# Substitutions in a nanobody designed against peptidyl-tRNA hydrolase

Target, a eumetazoan peptidyl-tRNA hydrolase: MAALVQYVVLRKDLQTGLGWPLGALIAQACHAATAVIHLHYEHPNTRAYLQQLDSMHKVVLEVADELTLTSLSETLNQAGIDHKLWMEQPENIATCIALRPYVKEEVHKYVKKFKLMK

Starting nanobody (numbered sequentially, not by an antibody scheme): DVQLVESGGGLVQAGGSLRLSCAASGFTFSSSTMYWGRQAPGKGREWVSGTSPNDGGGAYASSVKGRFTISRDNAKNTLYLQMNNLKPEDTALYYCARRLDYDGLITAYWGQGTQVTVSS

Structure prediction before any mutation:
């Protein structure tokens, strides 16, 4: 089987600009990842990914700001790449994108310019 | 009691600038994440900008990034919003808010607001 990965893209300025605590940042990634799995639960790659409960792979990337994040979401929409853009309340701001599980090579070109979240 | 008092609004022509202030009392301002939000007539509330308690870096809504600058003065318990290159769509009641983050619950305490009207 080809290796499946779930990409997660998180706004860095939540940390550096807003000073959100680590737990709040982690929650954004969890929200998006959980939601996208539910939305695409029946997709064969999602089902295969979920069968490997001890060996799931996620890659968490960062983007600088909300505009970069929402521009990525629009690019993914136009390319037909399944994802969830998480909108956090009460602020009603975009915080995180999670893709459903993909073979890395299928989606790498959309995310290759972003750095690992540090 | 917590109080947030906004000021500095007014009528300005498109392309102009305004500086909003928010005087805070009744809580530890220097340890609080602070926001600016706005509400245009007939629209819901829109988050505009926020800043961390320590350095006042900032994060911005895409609609205002590059035009608005948030800052804070912890010695004066005051939050600021410098608004440049104002557009008619920036017309709104602007309010500051204190972000509360208790046990994973996030709430905001909002001020009464200051009106900004941008004429074309």
């Amino acid at each position: 089987m080809a290796a499946l990965v779930q990409y997660v893209v998180l706004r860095k300025d939540l940390q550096t600009g807003l000073g959100w605590p680590l737990g709040a940042l982690i929650a954004q990634a969890c929200h998006a990842a959980t939601a996208v799995i539910h939305l695409h639960y029946e997709h064969p790659n999602t089902r295969a990914y979920l069968q490997q409960l001890d060996s799931m792979h996620k890659v968490v990337l960062e983007v600088a700001d909300e505009l970069t994040l929402t521009s990525l979401s629009e690019t993914l929409n136009q390319a037909g790449i399944d994802h969830k853009l998480w909108m956090e309340q009460p602020e009603n701001i975009a915080t995180c994108i999670a893709l459903r599980p993909y073979v890395k090579e299928e989606v790498h070109k959309y995310v290759k310019k972003f750095k690992l979240m540090k | 009691d917590v109080q947030l008092v906004e000021s500095g609004g007014g009528l300005v022509q498109a392309g102009g600038s305004l500086r909003l202030s928010c005087a805070a009392s009744g809580f530890t301002f220097s340890s609080s994440t602070m926001y600016w939000g706005r509400q245009a007539p007939g629209k819901g509330r829109e988050w505009v900008s926020g800043t961390s308690p320590n350095d006042g870096g900032g994060a911005y809504a895409s609609s205002v990034k590059g035009r608005f600058t948030i800052s804070r003065d912890n010695a004066k318990n005051t939050l600021y919003l410098q608004m440049n290159n104002l557009k008619p769509e920036d017309t709104a009641l602007y309010y500051c808010a204190r972000r509360l983050d208790y046990d994973g619950l996030i709430t905001a305490y909002w001020g009464q607001g200051t009106q900004v009207t941008v004429s074309s």

All structures and effects described here came from computation, and none was measured experimentally.

## Gly50→Gln and Ser52→Leu

The first mutant carried Gly50→Gln and Ser52→Leu in CDR2, the nanobody's second binding loop. The starting design had no reliably placed complex, so neither original residue had contacts to assign.

The pair was disfavored by the calculation, and the starting design remained the baseline, meaning the best design so far. The mutant could not be placed reliably either, so contacts offered no explanation.

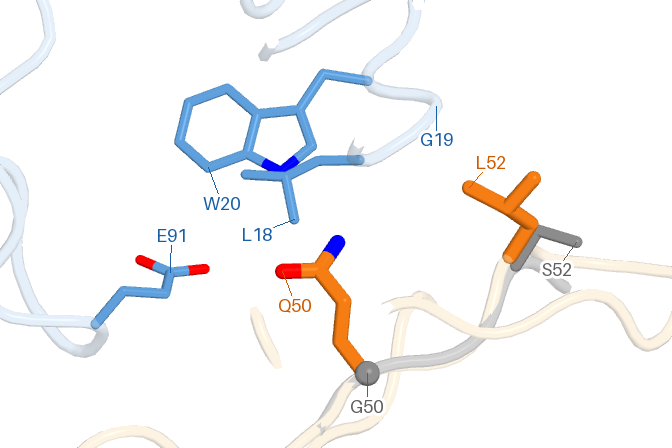
Gly50→Gln and Ser52→Leu, with the old binder laid onto the new pose, old side chains in gray, new ones in orange, and target Leu18, Gly19, Trp20 and Glu91 in blue. The close-ups each come from a single predicted structure, whose polar contacts are dashed; some don't hold up in repeat predictions, and the text doesn't count them.

## Asp101→Phe

In CDR3, Asp101→Phe exchanged a small acidic side chain, whose contacts were likewise unknown, for an aromatic ring.

Predicted affinity rose sharply, and this mutant became the baseline. The complex now had a well-defined arrangement, with Phe101 resting against target Trp20, Pro21 and Ala24. These residues form a nonpolar patch, which probably suited a ring much better than a carboxylate that is costly to remove from water.

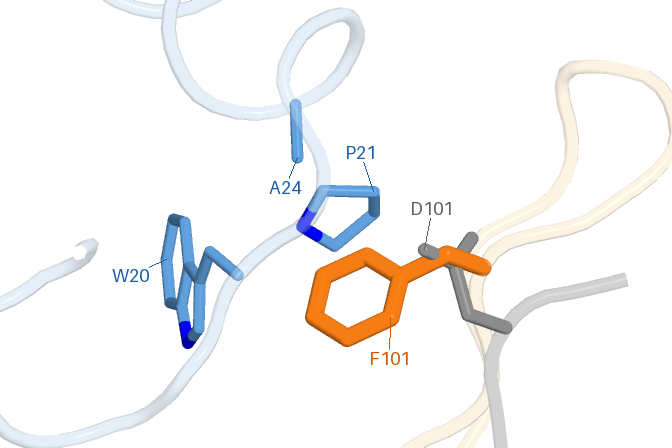
Asp101→Phe beside target Trp20, Pro21 and Ala24.

## Arg99→Leu

Arg99, also in CDR3, formed salt bridges with target Glu88 and Glu91 and lay against the latter. Arg99→Leu put a branched hydrocarbon in its place.

The substitution was predicted to destabilize the complex greatly and was dropped. The nanobody no longer had a dependable position on the target. Lost charge pairing may have contributed, but so may the cost of pressing a bulky nonpolar group against two carboxylates, and this mutant could not separate the two.

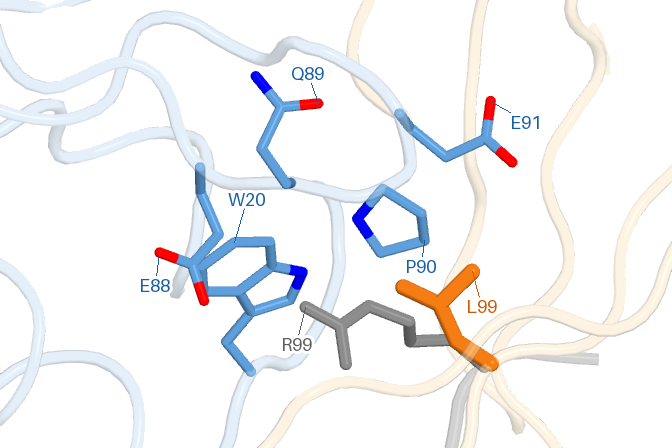
Arg99→Leu among target Trp20, Glu88, Gln89, Pro90 and Glu91.

## Phe101→Met

Phe101→Met replaced the binder's ring on target Trp20, Pro21 and Ala24 with a flexible, sulfur-containing chain.

The calculation strongly disfavored it, so Phe101 stayed. No trustworthy binding arrangement emerged. Since methionine is also nonpolar, the patch seemed to need more than hydrophobicity, perhaps the flat, rigid face that an aromatic ring offers to proline and tryptophan.

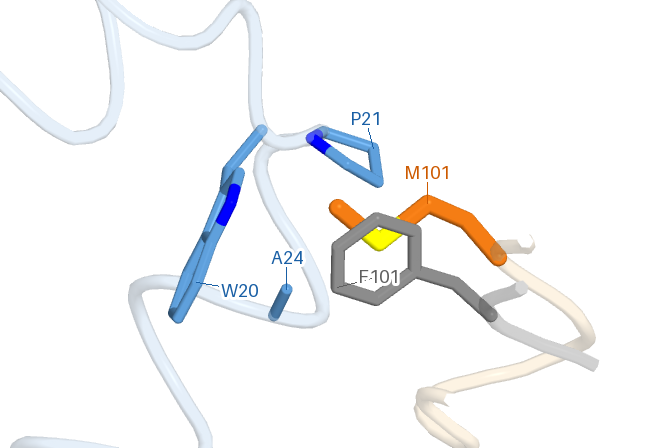
Phe101→Met with target Trp20, Pro21 and Ala24.

## Gly50→Ala and Ser52→Asp

This mutant combined Gly50→Ala with Ser52→Asp. In the baseline, binder Gly50 only grazed target Gly17 and Leu18, while Ser52 lay against Leu18 and shared a main-chain hydrogen bond with Gly17.

Predicted affinity fell steeply, and neither substitution was kept. The mutant's placement was too uncertain to yield contacts. Both substitutions added bulk where the two backbones approached, and one added charge, but the blame could not be divided between them.

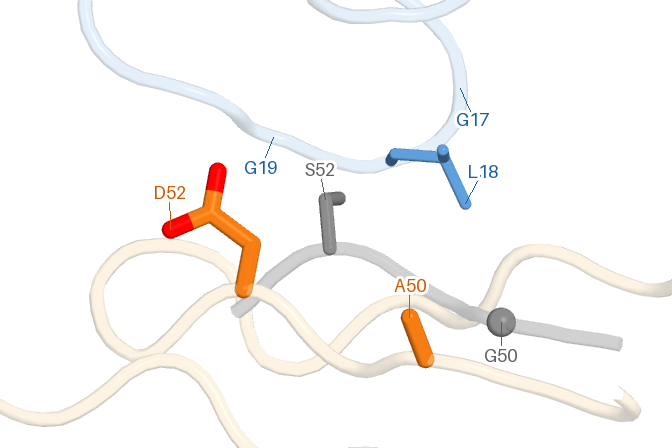
Gly50→Ala and Ser52→Asp near target Gly17, Leu18 and Gly19.

## Ser52→Gly

Ser52→Gly removed the side chain from the binder residue that touched target Leu18 and bonded through its backbone to Gly17.

The change was favored by the calculation and entered the baseline. Gly52 gave up the Leu18 contact but kept the hydrogen bond, which needs no side chain. Elsewhere, binder Ala59 met target Asp13, and binder Ser62 met target Leu67. Glycine's small size and backbone freedom may have let CDR2 settle more closely against the target.

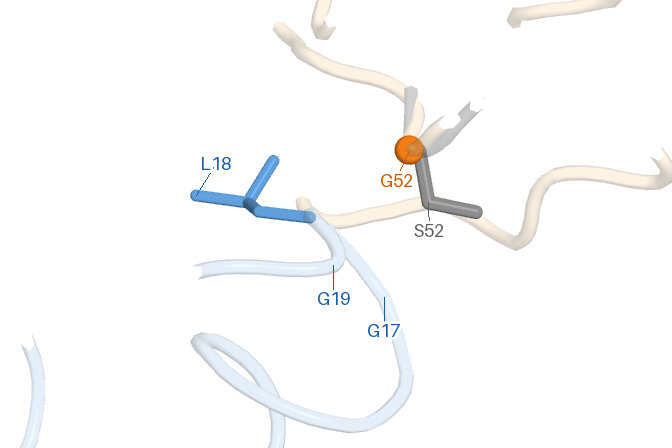
Ser52→Gly alongside target Gly17, Leu18 and Gly19.

## Gly50→Thr

Gly50→Thr introduced a branched, polar side chain where the binder had made only glancing contact with target Gly17 and Leu18.

A large fall in predicted affinity left the baseline unchanged. The mutant could not be positioned with confidence. A lightly touching glycine does not necessarily mark spare room, and here a side chain may have intruded on the space occupied by target Leu18.

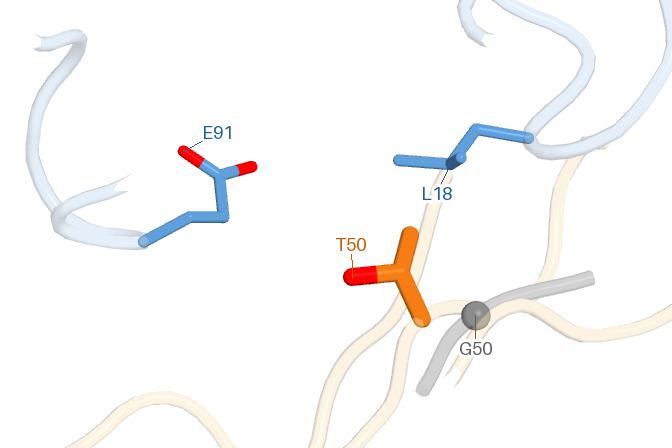
Gly50→Thr with target Leu18 and Glu91.

## Arg99→Ala

Arg99→Ala cut the binder's salt-bridging partner for target Glu88 and Glu91 back to a methyl group.

Predicted affinity was essentially unchanged, and the baseline kept arginine. Ala99 made no persistent target contact, and binder Tyr35 and Trp47 lost their interactions with Glu91. In exchange, binder Thr33 reached target Leu18, and Ser62 formed hydrogen bonds to target Glu66, which may have compensated. The salt bridges thus appeared dispensable here. Leucine's earlier penalty more likely involved its nonpolar bulk, although it had been tested before Gly52 was present.

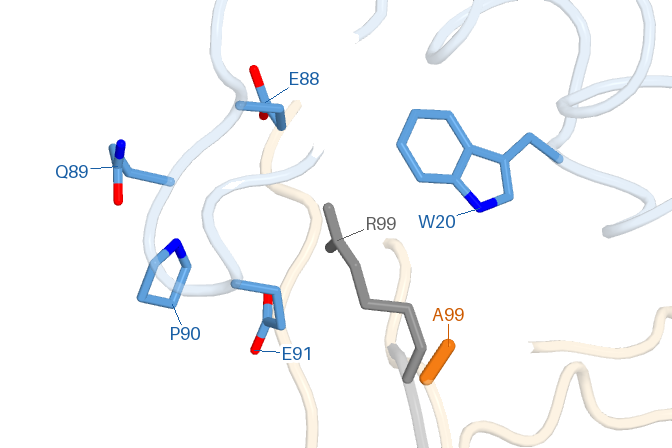
Arg99→Ala among target Trp20, Glu88, Gln89, Pro90 and Glu91.

## Asp55→Thr

Asp55 in CDR2 had no lasting contact with the target. Asp55→Thr replaced its carboxylate with a hydroxyl and a methyl group.

This substitution was predicted to stabilize the complex and was carried forward. Thr55 nestled against target Thr16 and Gly17 and hydrogen-bonded to the Gly17 backbone. Threonine probably suited this helix end because it can both pack and donate a hydrogen bond, whereas a charged aspartate side chain can only accept one.

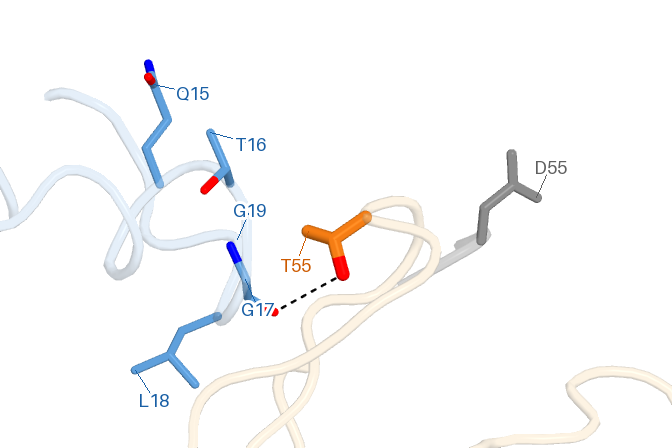
Asp55→Thr near target Gln15 through Gly19, with the old binder laid onto the new pose.

## Gly52→Ser and Ile106→Tyr

Gly52→Ser restored serine at the binder's backbone link to target Gly17. With it came Ile106→Tyr in CDR3, where isoleucine had just brushed target Gln89 and Pro90.

Together they were heavily disfavored by the calculation, and both were discarded. Ser52 lacked the Gly17 hydrogen bond and only skimmed target Leu18 and Gly19, while Tyr106 made faint contact with Glu88, Gln89 and Pro90. Losing the bond plausibly mattered, but serine had supported it in an earlier baseline, so the tyrosine or the changed surroundings may have shared responsibility.

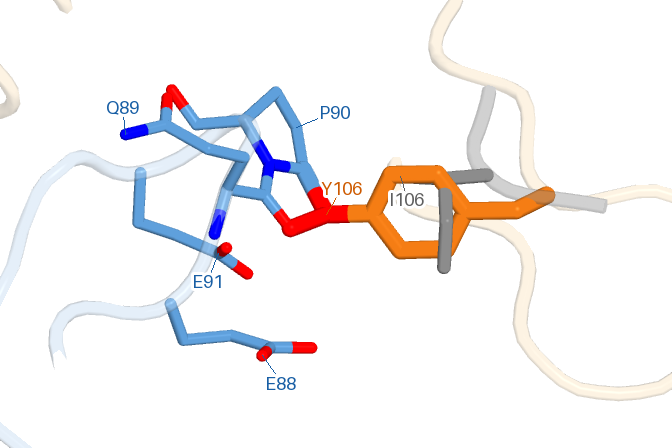
Ile106→Tyr beside target Glu88, Gln89, Pro90 and Glu91.

## Thr51→Ile and Ala59→Val

Thr51→Ile and Ala59→Val made two CDR2 residues larger and more hydrophobic. Thr51 had scarcely reached target Gly17 and Leu18, whereas Ala59 sat against Asp13 and Leu18.

Predicted affinity rose, and both substitutions joined the baseline. Ile51 remained a marginal contact, but Val59 added Gly17 to alanine's partners. Across the interface, binder Arg99 and Trp110 came to rest on target Pro90. A snugger fit by valine was a plausible cause, though isoleucine might have helped shape the loop, and neither substitution was tested alone.

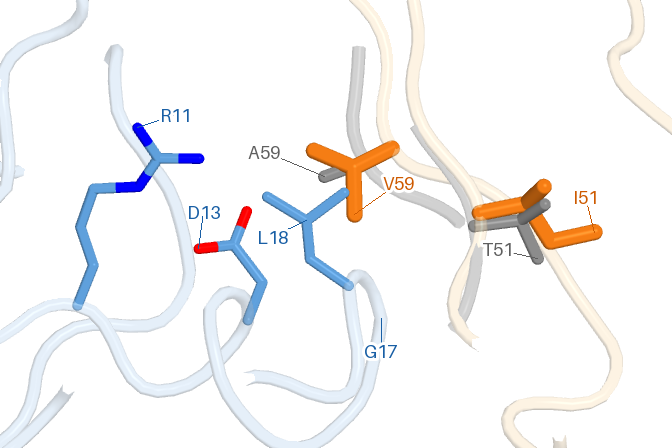
Thr51→Ile and Ala59→Val with target Arg11, Asp13, Gly17 and Leu18.

## Val59→Tyr

Val59→Tyr placed a phenol ring where the binder's valine had contacted target Asp13, Gly17 and Leu18.

The calculation disfavored this mutant by a wide margin, and valine was retained. Tyr59 touched the same target residues, yet binder Tyr35 lost its contact with Leu18 and Thr55 lost its contact with Thr16. The larger ring probably kept its own partners while levering other binder residues away from theirs.

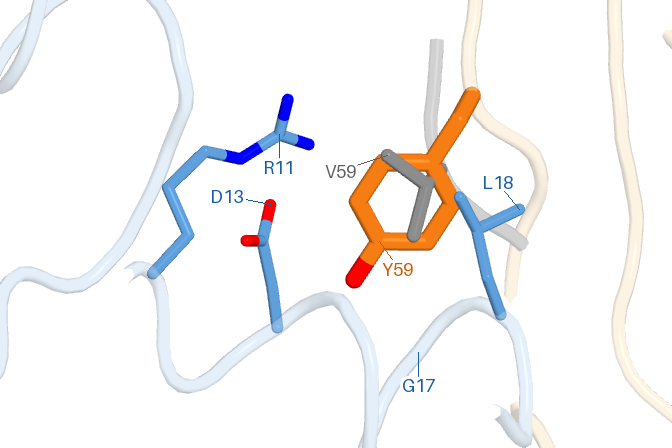
Val59→Tyr next to target Arg11, Asp13, Gly17 and Leu18.

## Gly52→Leu

Binder Gly52 met the target through its main-chain hydrogen bond to Gly17. Gly52→Leu gave it a sizeable nonpolar side chain.

Predicted affinity dropped markedly, so glycine remained. The modelled complex was too uncertain for its contacts to be read. Together with glycine's advantage over serine, the result suggested that the backbones approached too closely here to accommodate much of a side chain.

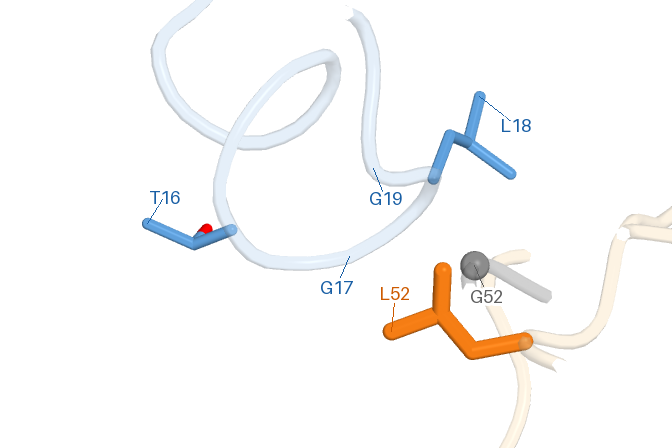
Gly52→Leu near target Thr16, Gly17, Leu18 and Gly19.

## Phe101→Leu

Phe101→Leu swapped the binder's ring, which covered target Trp20, Pro21 and Ala24, for a smaller aliphatic group.

The swap was predicted to destabilize the complex and was not adopted. Leu101 reached only Pro21, and binder Arg99 slipped off target Pro90. Like methionine, leucine apparently could not replace the ring's broad surface. Its penalty was milder, but the baselines differed, so the two replacements could not be ranked directly.

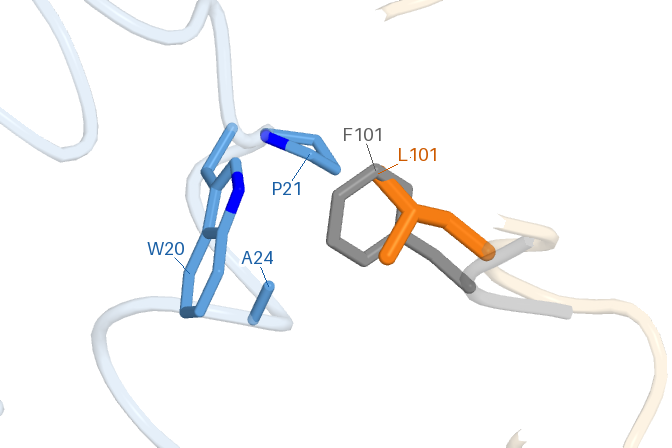
Phe101→Leu beside target Trp20, Pro21 and Ala24.

## Val59→Asn

Val59→Asn brought a polar amide to the binder position that lay against target Asp13, Gly17 and Leu18.

Predicted affinity fell far below the baseline, which kept Val59. Asn59 hydrogen-bonded to Asp13 and still touched Gly17 and Leu18. However, binder Gly52 lost its backbone bond to Gly17, and Tyr35 parted from Leu18. The new hydrogen bond, which had to compete with water, probably could not repay that disruption.

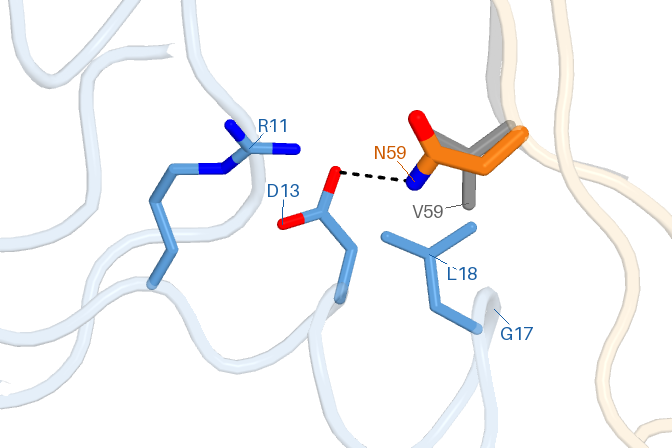
Val59→Asn with target Arg11, Asp13, Gly17 and Leu18.

## Thr55→Val and Val59→Tyr

This mutant paired Thr55→Val with Val59→Tyr. Binder Thr55 had touched target Thr16 and Gly17 and hydrogen-bonded to the latter's backbone, while Val59 had contacted Asp13, Gly17 and Leu18.

The combination was predicted to destabilize the complex severely and was set aside. Val55, lacking threonine's hydroxyl, held no consistent contact, although Tyr59 kept valine's partners. Binder Tyr35 and Trp47 both lost Leu18, and the Gly52 bond to Gly17 disappeared. Because Tyr59 alone had already been strongly disfavored, the separate cost of Val55 remained unknown.

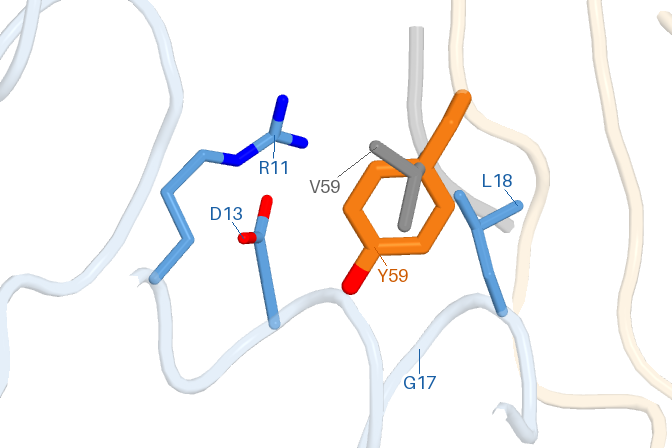
Val59→Tyr in the double mutant, near target Arg11, Asp13, Gly17 and Leu18.

## Gly50→Leu

Gly50→Leu added a large hydrophobic side chain at the binder position that lightly touched target Gly17 and Leu18.

The calculation strongly disfavored the mutant, and the baseline stood. No reliable binding mode was found. With both polar threonine and nonpolar leucine heavily penalized, lack of space was a likelier explanation than side-chain polarity.

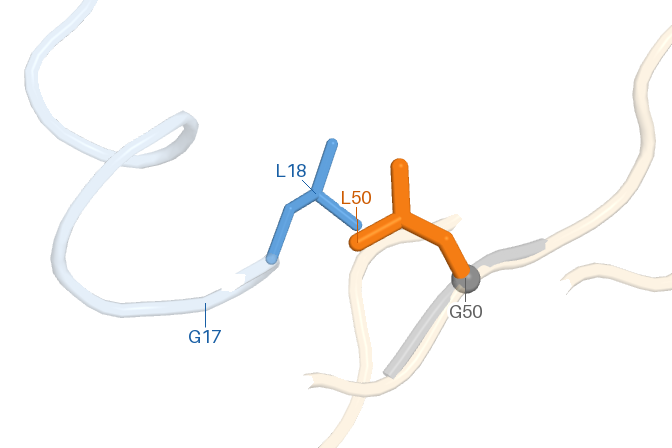
Gly50→Leu near target Gly17 and Leu18, with the mutant laid onto the earlier design's pose.

## The resulting design and the target's preferences

The best-ranked design carried Thr51→Ile, Ser52→Gly, Asp55→Thr, Ala59→Val and Asp101→Phe. Its interface was confidently modelled, and its predicted affinity was far above that of the starting nanobody.

Final sequence: DVQLVESGGGLVQAGGSLRLSCAASGFTFSSSTMYWGRQAPGKGREWVSGIGPNTGGGVYASSVKGRFTISRDNAKNTLYLQMNNLKPEDTALYYCARRLFYDGLITAYWGQGTQVTVSS

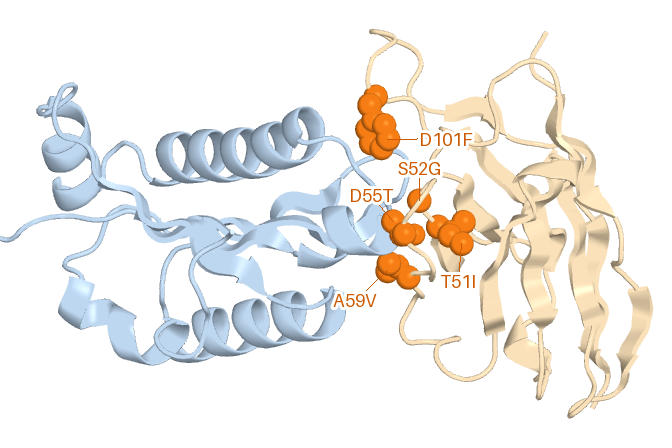
The whole final complex, with the target in pale blue, the binder in pale orange and side chains that differ from the start as orange spheres.

The predictions favored an aromatic ring at binder position 101, where phenylalanine covered target Trp20, Pro21 and Ala24. They also favored a close-fitting CDR2 around target Gly17 and Leu18. That meant glycine at positions 50 and 52, a small hydrogen-bonding threonine at 55, and a compact nonpolar valine at 59, accompanied by isoleucine at 51.

Several unvaried binder residues completed the modelled interface. Thr33, Tyr35 and Trp47 gathered around target Leu18, Tyr35 hydrogen-bonded to Trp20 and Glu91, and Trp110 rested on Pro90. Binder Arg99 paired with target Glu88 and Glu91, although alanine did about as well when tested.

The calculations argued against side chains at binder positions 50 and 52, leucine at 99, tyrosine or asparagine at 59, and nonaromatic replacements at 101. Above all, they favored side chains that fitted without disturbing the backbone hydrogen bond to target Gly17 or the packing around Leu18.